Fitting a nanobody to a cofactor biosynthesis protein

A glycine, the one residue with no side chain, interrupts a run of leucines and valines on a strand of the target, a dinitrogenase iron-molybdenum cofactor biosynthesis domain-containing protein. That strand, a nearby loop and several helical residues form the site studied here. All structures and binding effects described below come from computation, and none has been measured.

The target sequence is: MIKVAFFTNDLKTIDAHFGSSEQFMVYDVDTNGSTLLGVVLTGEERTEGRVALLQEEGIDMLYCIEIGPAAAAKVVNSKIFPMKYKTAVSIEEELEKLSTMLGSNPPPFIQKIIEKRG

The starting binder is a 117-residue nanobody: EVQLVESGGGLVQPGGSLTLSCAASGFTFSNYNMAWYRQAPGKKRELVAFILTNGQTVYMDSVKGRFTISRDNAKNSVYLQMNSLRAEDTAVYYCAAQRPTGLNPSWGQGTLVTVSS

The two are predicted to dock like this:
Amino acid sequence: MIKVAFFTNDLKTIDAHFGSSEQFMVYDVDTNGSTLLGVVLTGEERTEGRVALLQEEGIDMLYCIEIGPAAAAKVVNSKIFPMKYKTAVSIEEELEKLSTMLGSNPPPFIQKIIEKRG
Amino acid sequence: EVQLVESGGGLVQPGGSLTLSCAASGFTFSNYNMAWYRQAPGKKRELVAFILTNGQTVYMDSVKGRFTISRDNAKNSVYLQMNSLRAEDTAVYYCAAQRPTGLNPSWGQGTLVTVSS
Repeated sequence: MIKVAFFTNDLKTIDAHFGSSEQFMVYDVDTNGSTLLGVVLTGEERTEGRVALLQEEGIDMLYCIEIGPAAAAKVVNSKIFPMKYKTAVSIEEELEKLSTMLGSNPPPFIQKIIEKRG
Repeated sequence: EVQLVESGGGLVQPGGSLTLSCAASGFTFSNYNMAWYRQAPGKKRELVAFILTNGQTVYMDSVKGRFTISRDNAKNSVYLQMNSLRAEDTAVYYCAAQRPTGLNPSWGQGTLVTVSS
């Protein structure tokens, strides 16, 4: 089981930038599917504060439309893997892809997340 | 101490309607995101509908257009209007409260909704 955050304005698609999004959705994901745990409001937090919120919730991976290089470095240094997209994509489709990947042959970065949790 | 008390569950025919209510106490209601979850026998508890402090809502796909979550901050209450009910909606429904910055929700005791002919 891994915990993932989706930066989203419409609560349906990955359509928000890491640095300006007002919220992120949090899911638990395993080989059987996913469960929405809630929505975290970022308030006026800047990069460091946003990373702290992700760490407090135990986030392993985050999904956003864009993240600047300095922010991405801080996220990776906190052992969180950022997935960056150029265009909005469906959260539900990405959750299904992740759940399927966990049940098959996950890539090394996912294997490391699983080992960290284990 | 957070307390959540659900009501309004019962037996209803397919195509029917029910309104679930949740009375909340022990916290500043307007600061909490509120939700309805459900759990059918042998399944994981799943989110049905979520309403944020700012009024934004999210619904699971299978209930979109049939269910409506709402909140009344003056009455410390959250509601779930369920229309066009189906057998698949049979479950224990739980009211849930979470702080915006913490995801460990408080749960009510649940109310049973049975959709059967």

Residues are numbered sequentially along each chain, without an antibody numbering scheme. Each round edits the best design so far, called the parent.

Round 1 changes asparagine 31 to serine and asparagine 33 to methionine in CDR1, and proline 105 to alanine in CDR3; the result is no real shift in predicted binding. Met33 rests against target Val39 and Leu41, where Asn33 only grazes Val39, and the other two positions make no lasting contact before or after. The added nonpolar contact brings no evident net gain, and the parent stays.

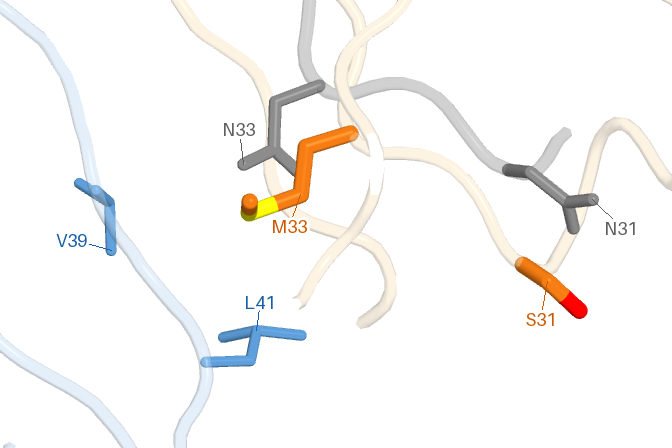
Asparagine 33 to methionine and asparagine 31 to serine, with old side chains gray, new ones orange, and target Val39 and Leu41 blue. Only one of the repeated predictions is pictured each time, with dashes for its possible hydrogen bonds; the text follows the consensus of the predictions, so the two can differ.

In round 2, three CDR3 edits, glutamine 98 to histidine, glycine 102 to lysine and leucine 103 to histidine, are predicted to render the binder less potent. In the parent, Gln98 hydrogen-bonds to the backbone of target Val39, and Leu103 nestles among target Val26, Gly38, Val40 and Glu57. The variant cannot be placed reliably. A polar ring may suit that largely nonpolar patch poorly, but no edit can be blamed individually.

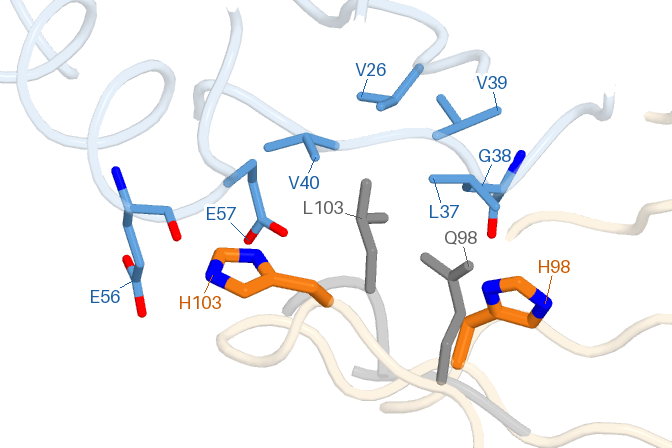
Leucine 103 to histidine and glutamine 98 to histidine, overlaid on the parent's pose near target Val26, Val39, Val40 and Glu57.

Round 3, with glutamine 56 to tyrosine in CDR2 and both glycine 102 and leucine 103 to phenylalanine, is expected to come out behind the parent. Aromatic rings replace two residues at the fringe of the interface and the closely packed Leu103, and no dependable binding arrangement emerges. Crowding is one possible cause.

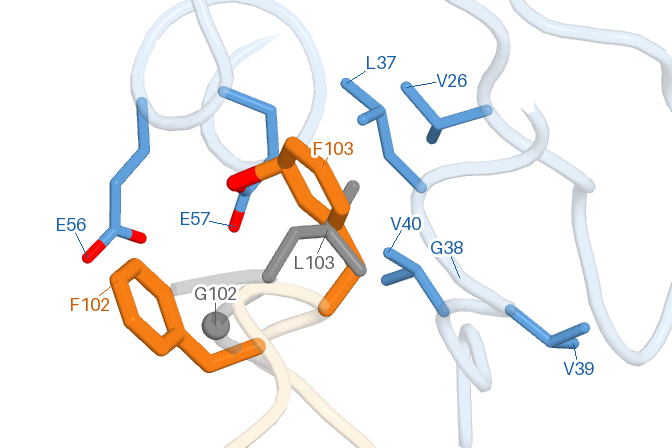
Leucine 103 and glycine 102 to phenylalanine, with target Val26, Gly38, Val40 and Glu57.

Predicted affinity in round 4, for asparagine 33 to glutamine, is essentially unaltered. The longer amide reaches the backbone of target Val39 with a hydrogen bond and leans on Leu41, where asparagine makes only faint contact with Val39. The bond may merely repay the cost of removing water from the amide. The edit is not kept.

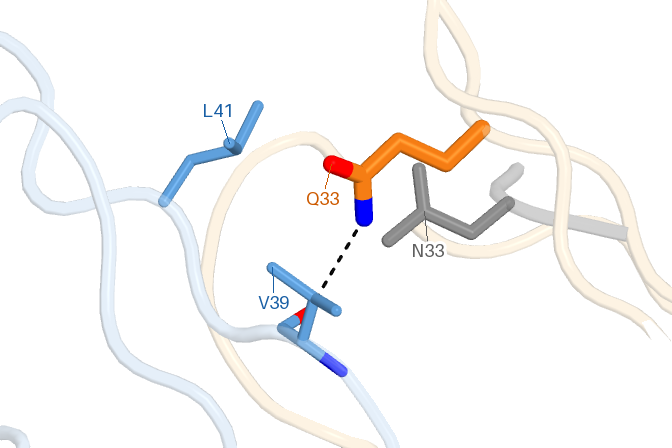
Asparagine 33 to glutamine beside target Val39 and Leu41.

Round 5 evaluates threonine 53 to serine in CDR2, which neither helps nor hurts modelled binding. Threonine has no stable partner, and serine just brushes target Leu41, while binder Leu103 adds contact with target Leu37. A methyl group this peripheral appears to matter little, and the parent stands.

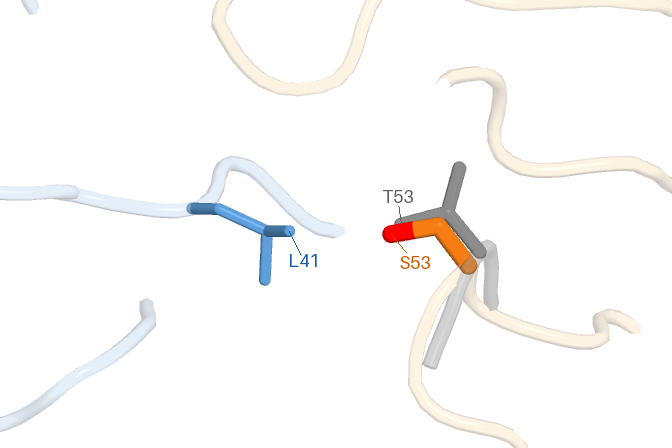
Threonine 53 to serine near target Leu41.

Introducing threonine 101 to arginine into CDR3 in round 6 increases predicted affinity. Threonine only skims target Leu41, Leu53 and Glu56, whereas arginine lies against target Glu45 and forms a salt bridge with it. A long, positive side chain plausibly suits this acidic neighborhood because it reaches carboxylates that threonine cannot engage. This design becomes the parent.

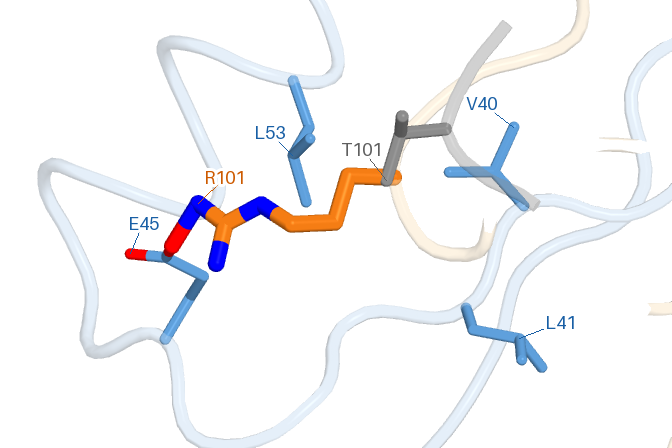
Threonine 101 to arginine, with target Val40, Leu41, Glu45 and Leu53.

Round 7 changes glutamine 56 to glutamate, and what follows is a decline in predicted binding. In this parent, Gln56 hydrogen-bonds to the backbone of target Asn9 and rests on Leu11. Glutamate has nearly the same shape but is charged and cannot donate a hydrogen bond. That may matter in this background, though the variant's placement is too uncertain to tell.

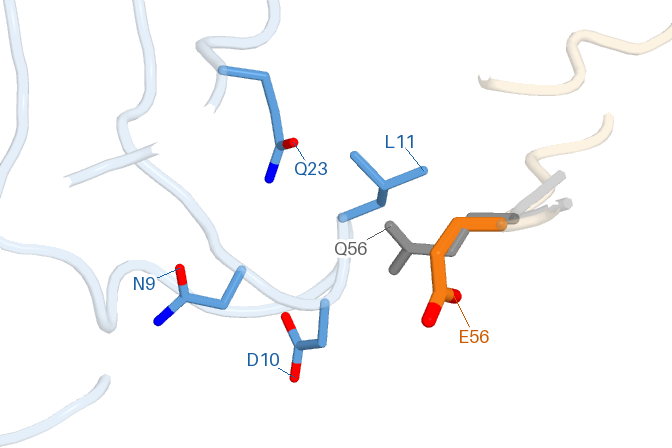
Glutamine 56 to glutamate beside target Asn9, Asp10, Leu11 and Gln23.

In round 8, glutamine 56 to asparagine, arginine 101 to asparagine and glycine 102 to tyrosine are computed to make the binder less potent. Asn56 loses the bond to target Asn9, Asn101 loses the salt bridge to target Glu45, and binder Asn33 and Val58 give up packing. Tyr102 gains contact with target Glu56, as does binder Pro100 with target Leu41, but these additions apparently fail to cover the losses.

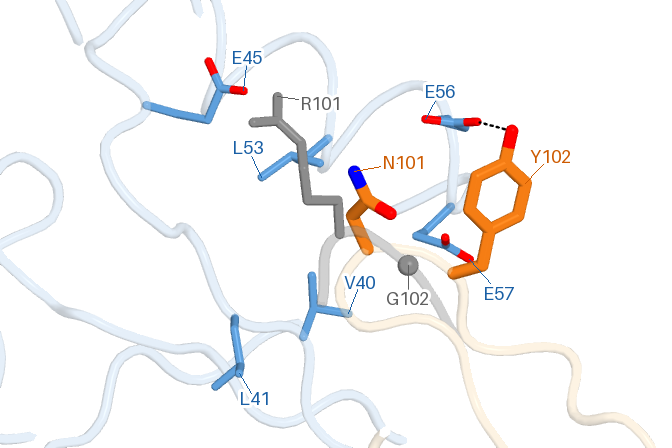
Arginine 101 to asparagine and glycine 102 to tyrosine, with target Glu45, Leu53, Glu56 and Glu57.

Round 9 combines asparagine 33 to glutamine, glutamine 56 to glutamate and glycine 102 to asparagine, and is predicted to finish ahead of the parent. Gln33 keeps the bond to the target Val39 backbone that Asn33 makes in this parent; binder Glu56 retains target Leu11 but loses Asn9. Unlike the loosely engaged glycine, Asn102 meets target Glu56 and bonds through its backbone to Glu57. Binder Phe50, Gln98 and Pro100 also gain contacts along the strand. The first two edits do not help singly in earlier rounds, so either Asn102 or the combination may be responsible. All three are carried forward.

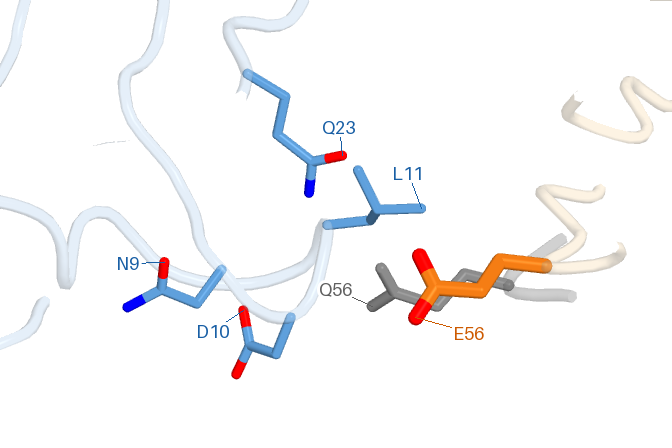
Glutamine 56 to glutamate, one of this round's edits, with target Asn9, Asp10, Leu11 and Gln23.

For threonine 28 to serine in round 10, computed affinity is about the same. Neither side chain at this CDR1 position holds a contact with the target, which probably explains the indifference. Threonine stays.

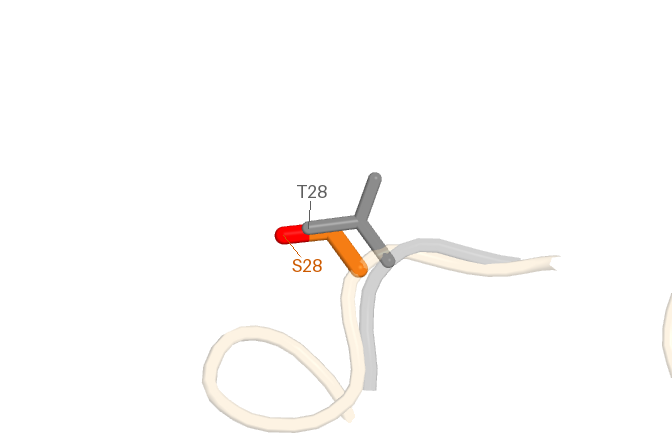
Threonine 28 to serine, with no target residue near enough to draw.

Round 11 tests leucine 103 to glutamine, which hurts predicted binding severely. Leucine fits against target Val26, Leu37, Gly38, Val40 and Glu57, and its backbone bonds to Glu57; with glutamine, no trustworthy pose is found. Target Gly38 presumably leaves a hollow among nonpolar neighbors, where a hydrocarbon sits comfortably and an amide lacks partners.

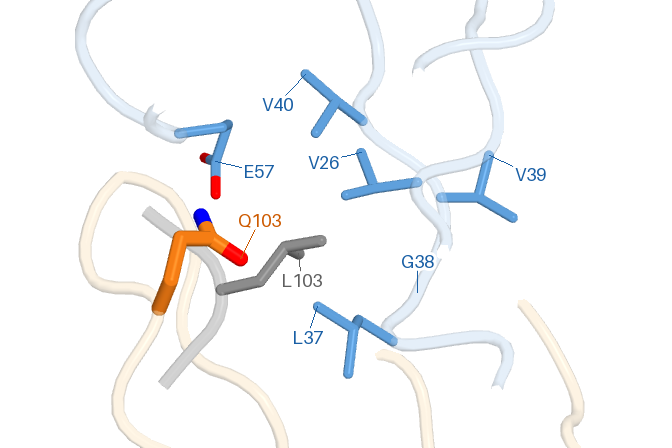
Leucine 103 to glutamine, overlaid on the parent's pose among target Val26, Leu37, Gly38, Val40 and Glu57.

Introducing phenylalanine 50 to histidine into CDR2 in round 12 greatly decreases expected affinity. Phenylalanine covers target Leu36, Leu37 and Gly38, while histidine contacts Gly38 and Val39 and bonds to the Val39 backbone. Binder Arg101 gains contact with target Glu45, but Gln33, Gln98 and Asn102 each lose an interaction. The new hydrogen bond seems a poor exchange for nonpolar cover over the leucines.

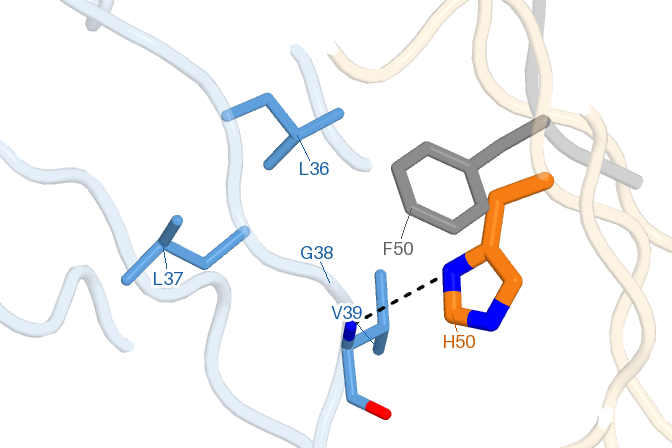
Phenylalanine 50 to histidine against target Leu36, Leu37, Gly38 and Val39.

Round 13 changes leucine 52 to alanine in CDR2, and the result is a large improvement in predicted binding. Leucine presses on target Leu11 and Val39, whereas alanine scarcely reaches Leu11, and binder Phe50 trades target Leu37 for Val39. The contacts alone do not explain so large a gain; perhaps less bulk lets the neighbors settle more comfortably. The Ala52 design becomes the parent.

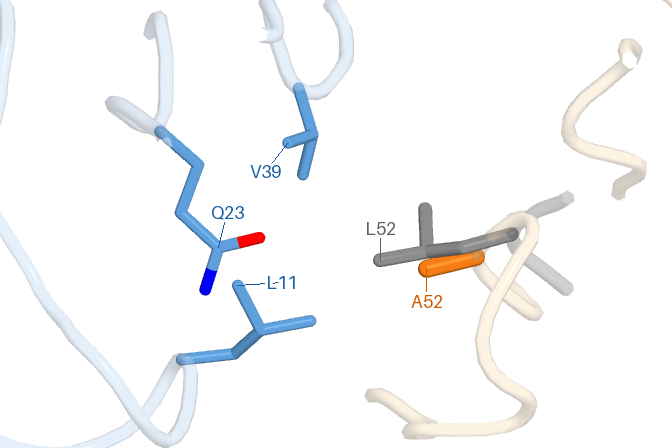
Leucine 52 to alanine, with target Leu11, Gln23 and Val39.

In round 14, alanine 52 to valine, threonine 57 to tyrosine and valine 58 to arginine, all in CDR2, are predicted to leave the binder far less potent. Val52 hardly meets target Val39, Tyr57 lacks threonine's backbone bond to target Lys12, and Arg58 keeps target Leu11 but loses Leu36. The binder shifts on the target, and new contacts, including a salt bridge from its Asp61 to target Lys12, do not appear to compensate. All three edits add bulk, and their effects cannot be separated.

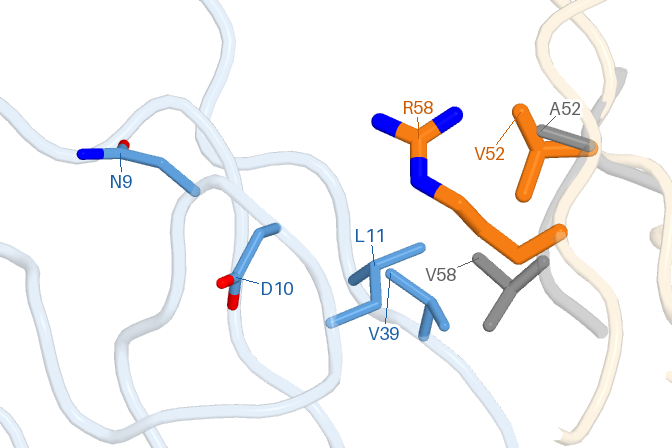
Valine 58 to arginine and alanine 52 to valine near target Asn9, Asp10, Leu11 and Val39, with the parent overlaid on the new pose.

Round 15, glutamate 56 to asparagine, is expected to fall far behind the parent. Glutamate lies against target Asp10 and Leu11, but the shorter asparagine keeps only Leu11. Across the interface, binder Arg101 switches its salt bridge from target Glu56 to Glu45, and Asn102 loses its bond to target Glu57. Since Asp10 is itself acidic, reach is a likelier explanation than charge attraction.

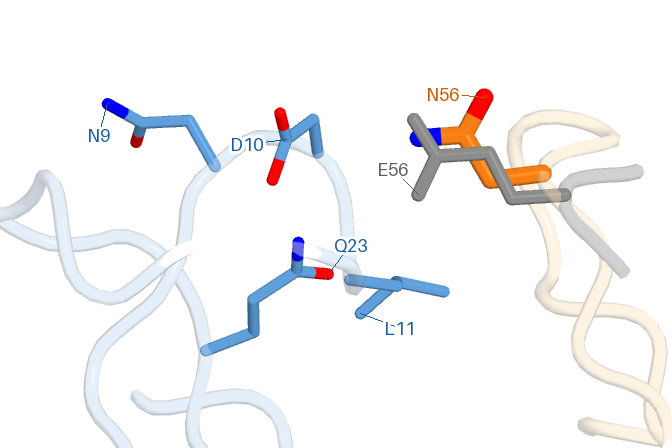
Glutamate 56 to asparagine beside target Asn9, Asp10, Leu11 and Gln23.

Modelled affinity in round 16, for arginine 101 to glutamine, is badly compromised. Arginine rests on target Leu53 and pairs with target Glu56, while glutamine only grazes Leu41 and Glu57. Backbone bonds from binder Pro100 to target Leu41 and from Asn102 to target Glu57 also vanish, suggesting that the charged anchor helps hold CDR3 in place.

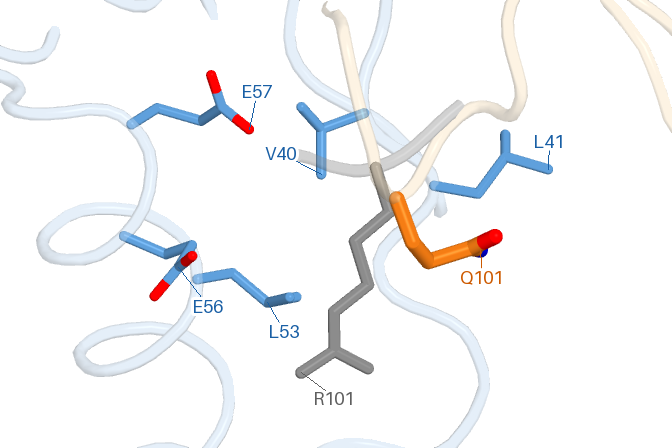
Arginine 101 to glutamine, with target Leu41, Leu53, Glu56 and Glu57.

The best design overall comes from round 13. It carries asparagine 33 to glutamine, leucine 52 to alanine, glutamine 56 to glutamate, threonine 101 to arginine and glycine 102 to asparagine. Its predicted binding is far better than that of the start, and its interface is modelled with confidence.

Its sequence is: EVQLVESGGGLVQPGGSLTLSCAASGFTFSNYQMAWYRQAPGKKRELVAFIATNGETVYMDSVKGRFTISRDNAKNSVYLQMNSLRAEDTAVYYCAAQRPRNLNPSWGQGTLVTVSS

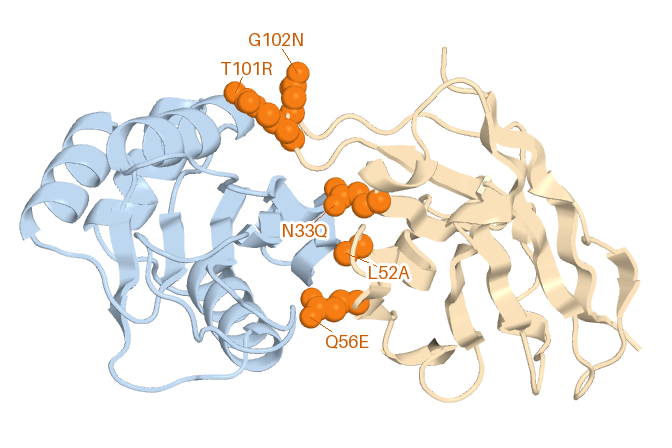
The whole final complex, with the target pale blue, the binder pale orange and side chains that differ from the start as orange spheres.

The predictions favor a binder that covers the target strand from Leu36 to Leu41 with nonpolar side chains, notably Phe50 and Leu103, supported by Leu47 and Val58. Binder Gln33, Gln98 and the backbone of Pro100 hydrogen-bond to that strand's backbone. Toward the acidic helix, they favor a long, positive residue at 101, with the backbones of 102 and 103 bonding to target Glu57. Toward the loop around target Leu11, they favor a small residue at 52 and glutamate over asparagine at 56, although glutamate displaces glutamine only alongside other edits. Binder Thr57 bonds through its backbone to target Lys12, and Lys64 pairs with target Glu92, which also lies close to the like charge of binder Asp61.

The predictions disfavor polar replacements at 50 or 103, loss of the arginine at 101, a shortened side chain at 56, and several bulky substitutions at once in CDR2 or CDR3. An extra contact does not by itself improve predicted binding here, and trimming a side chain can do more than adding a hydrogen bond.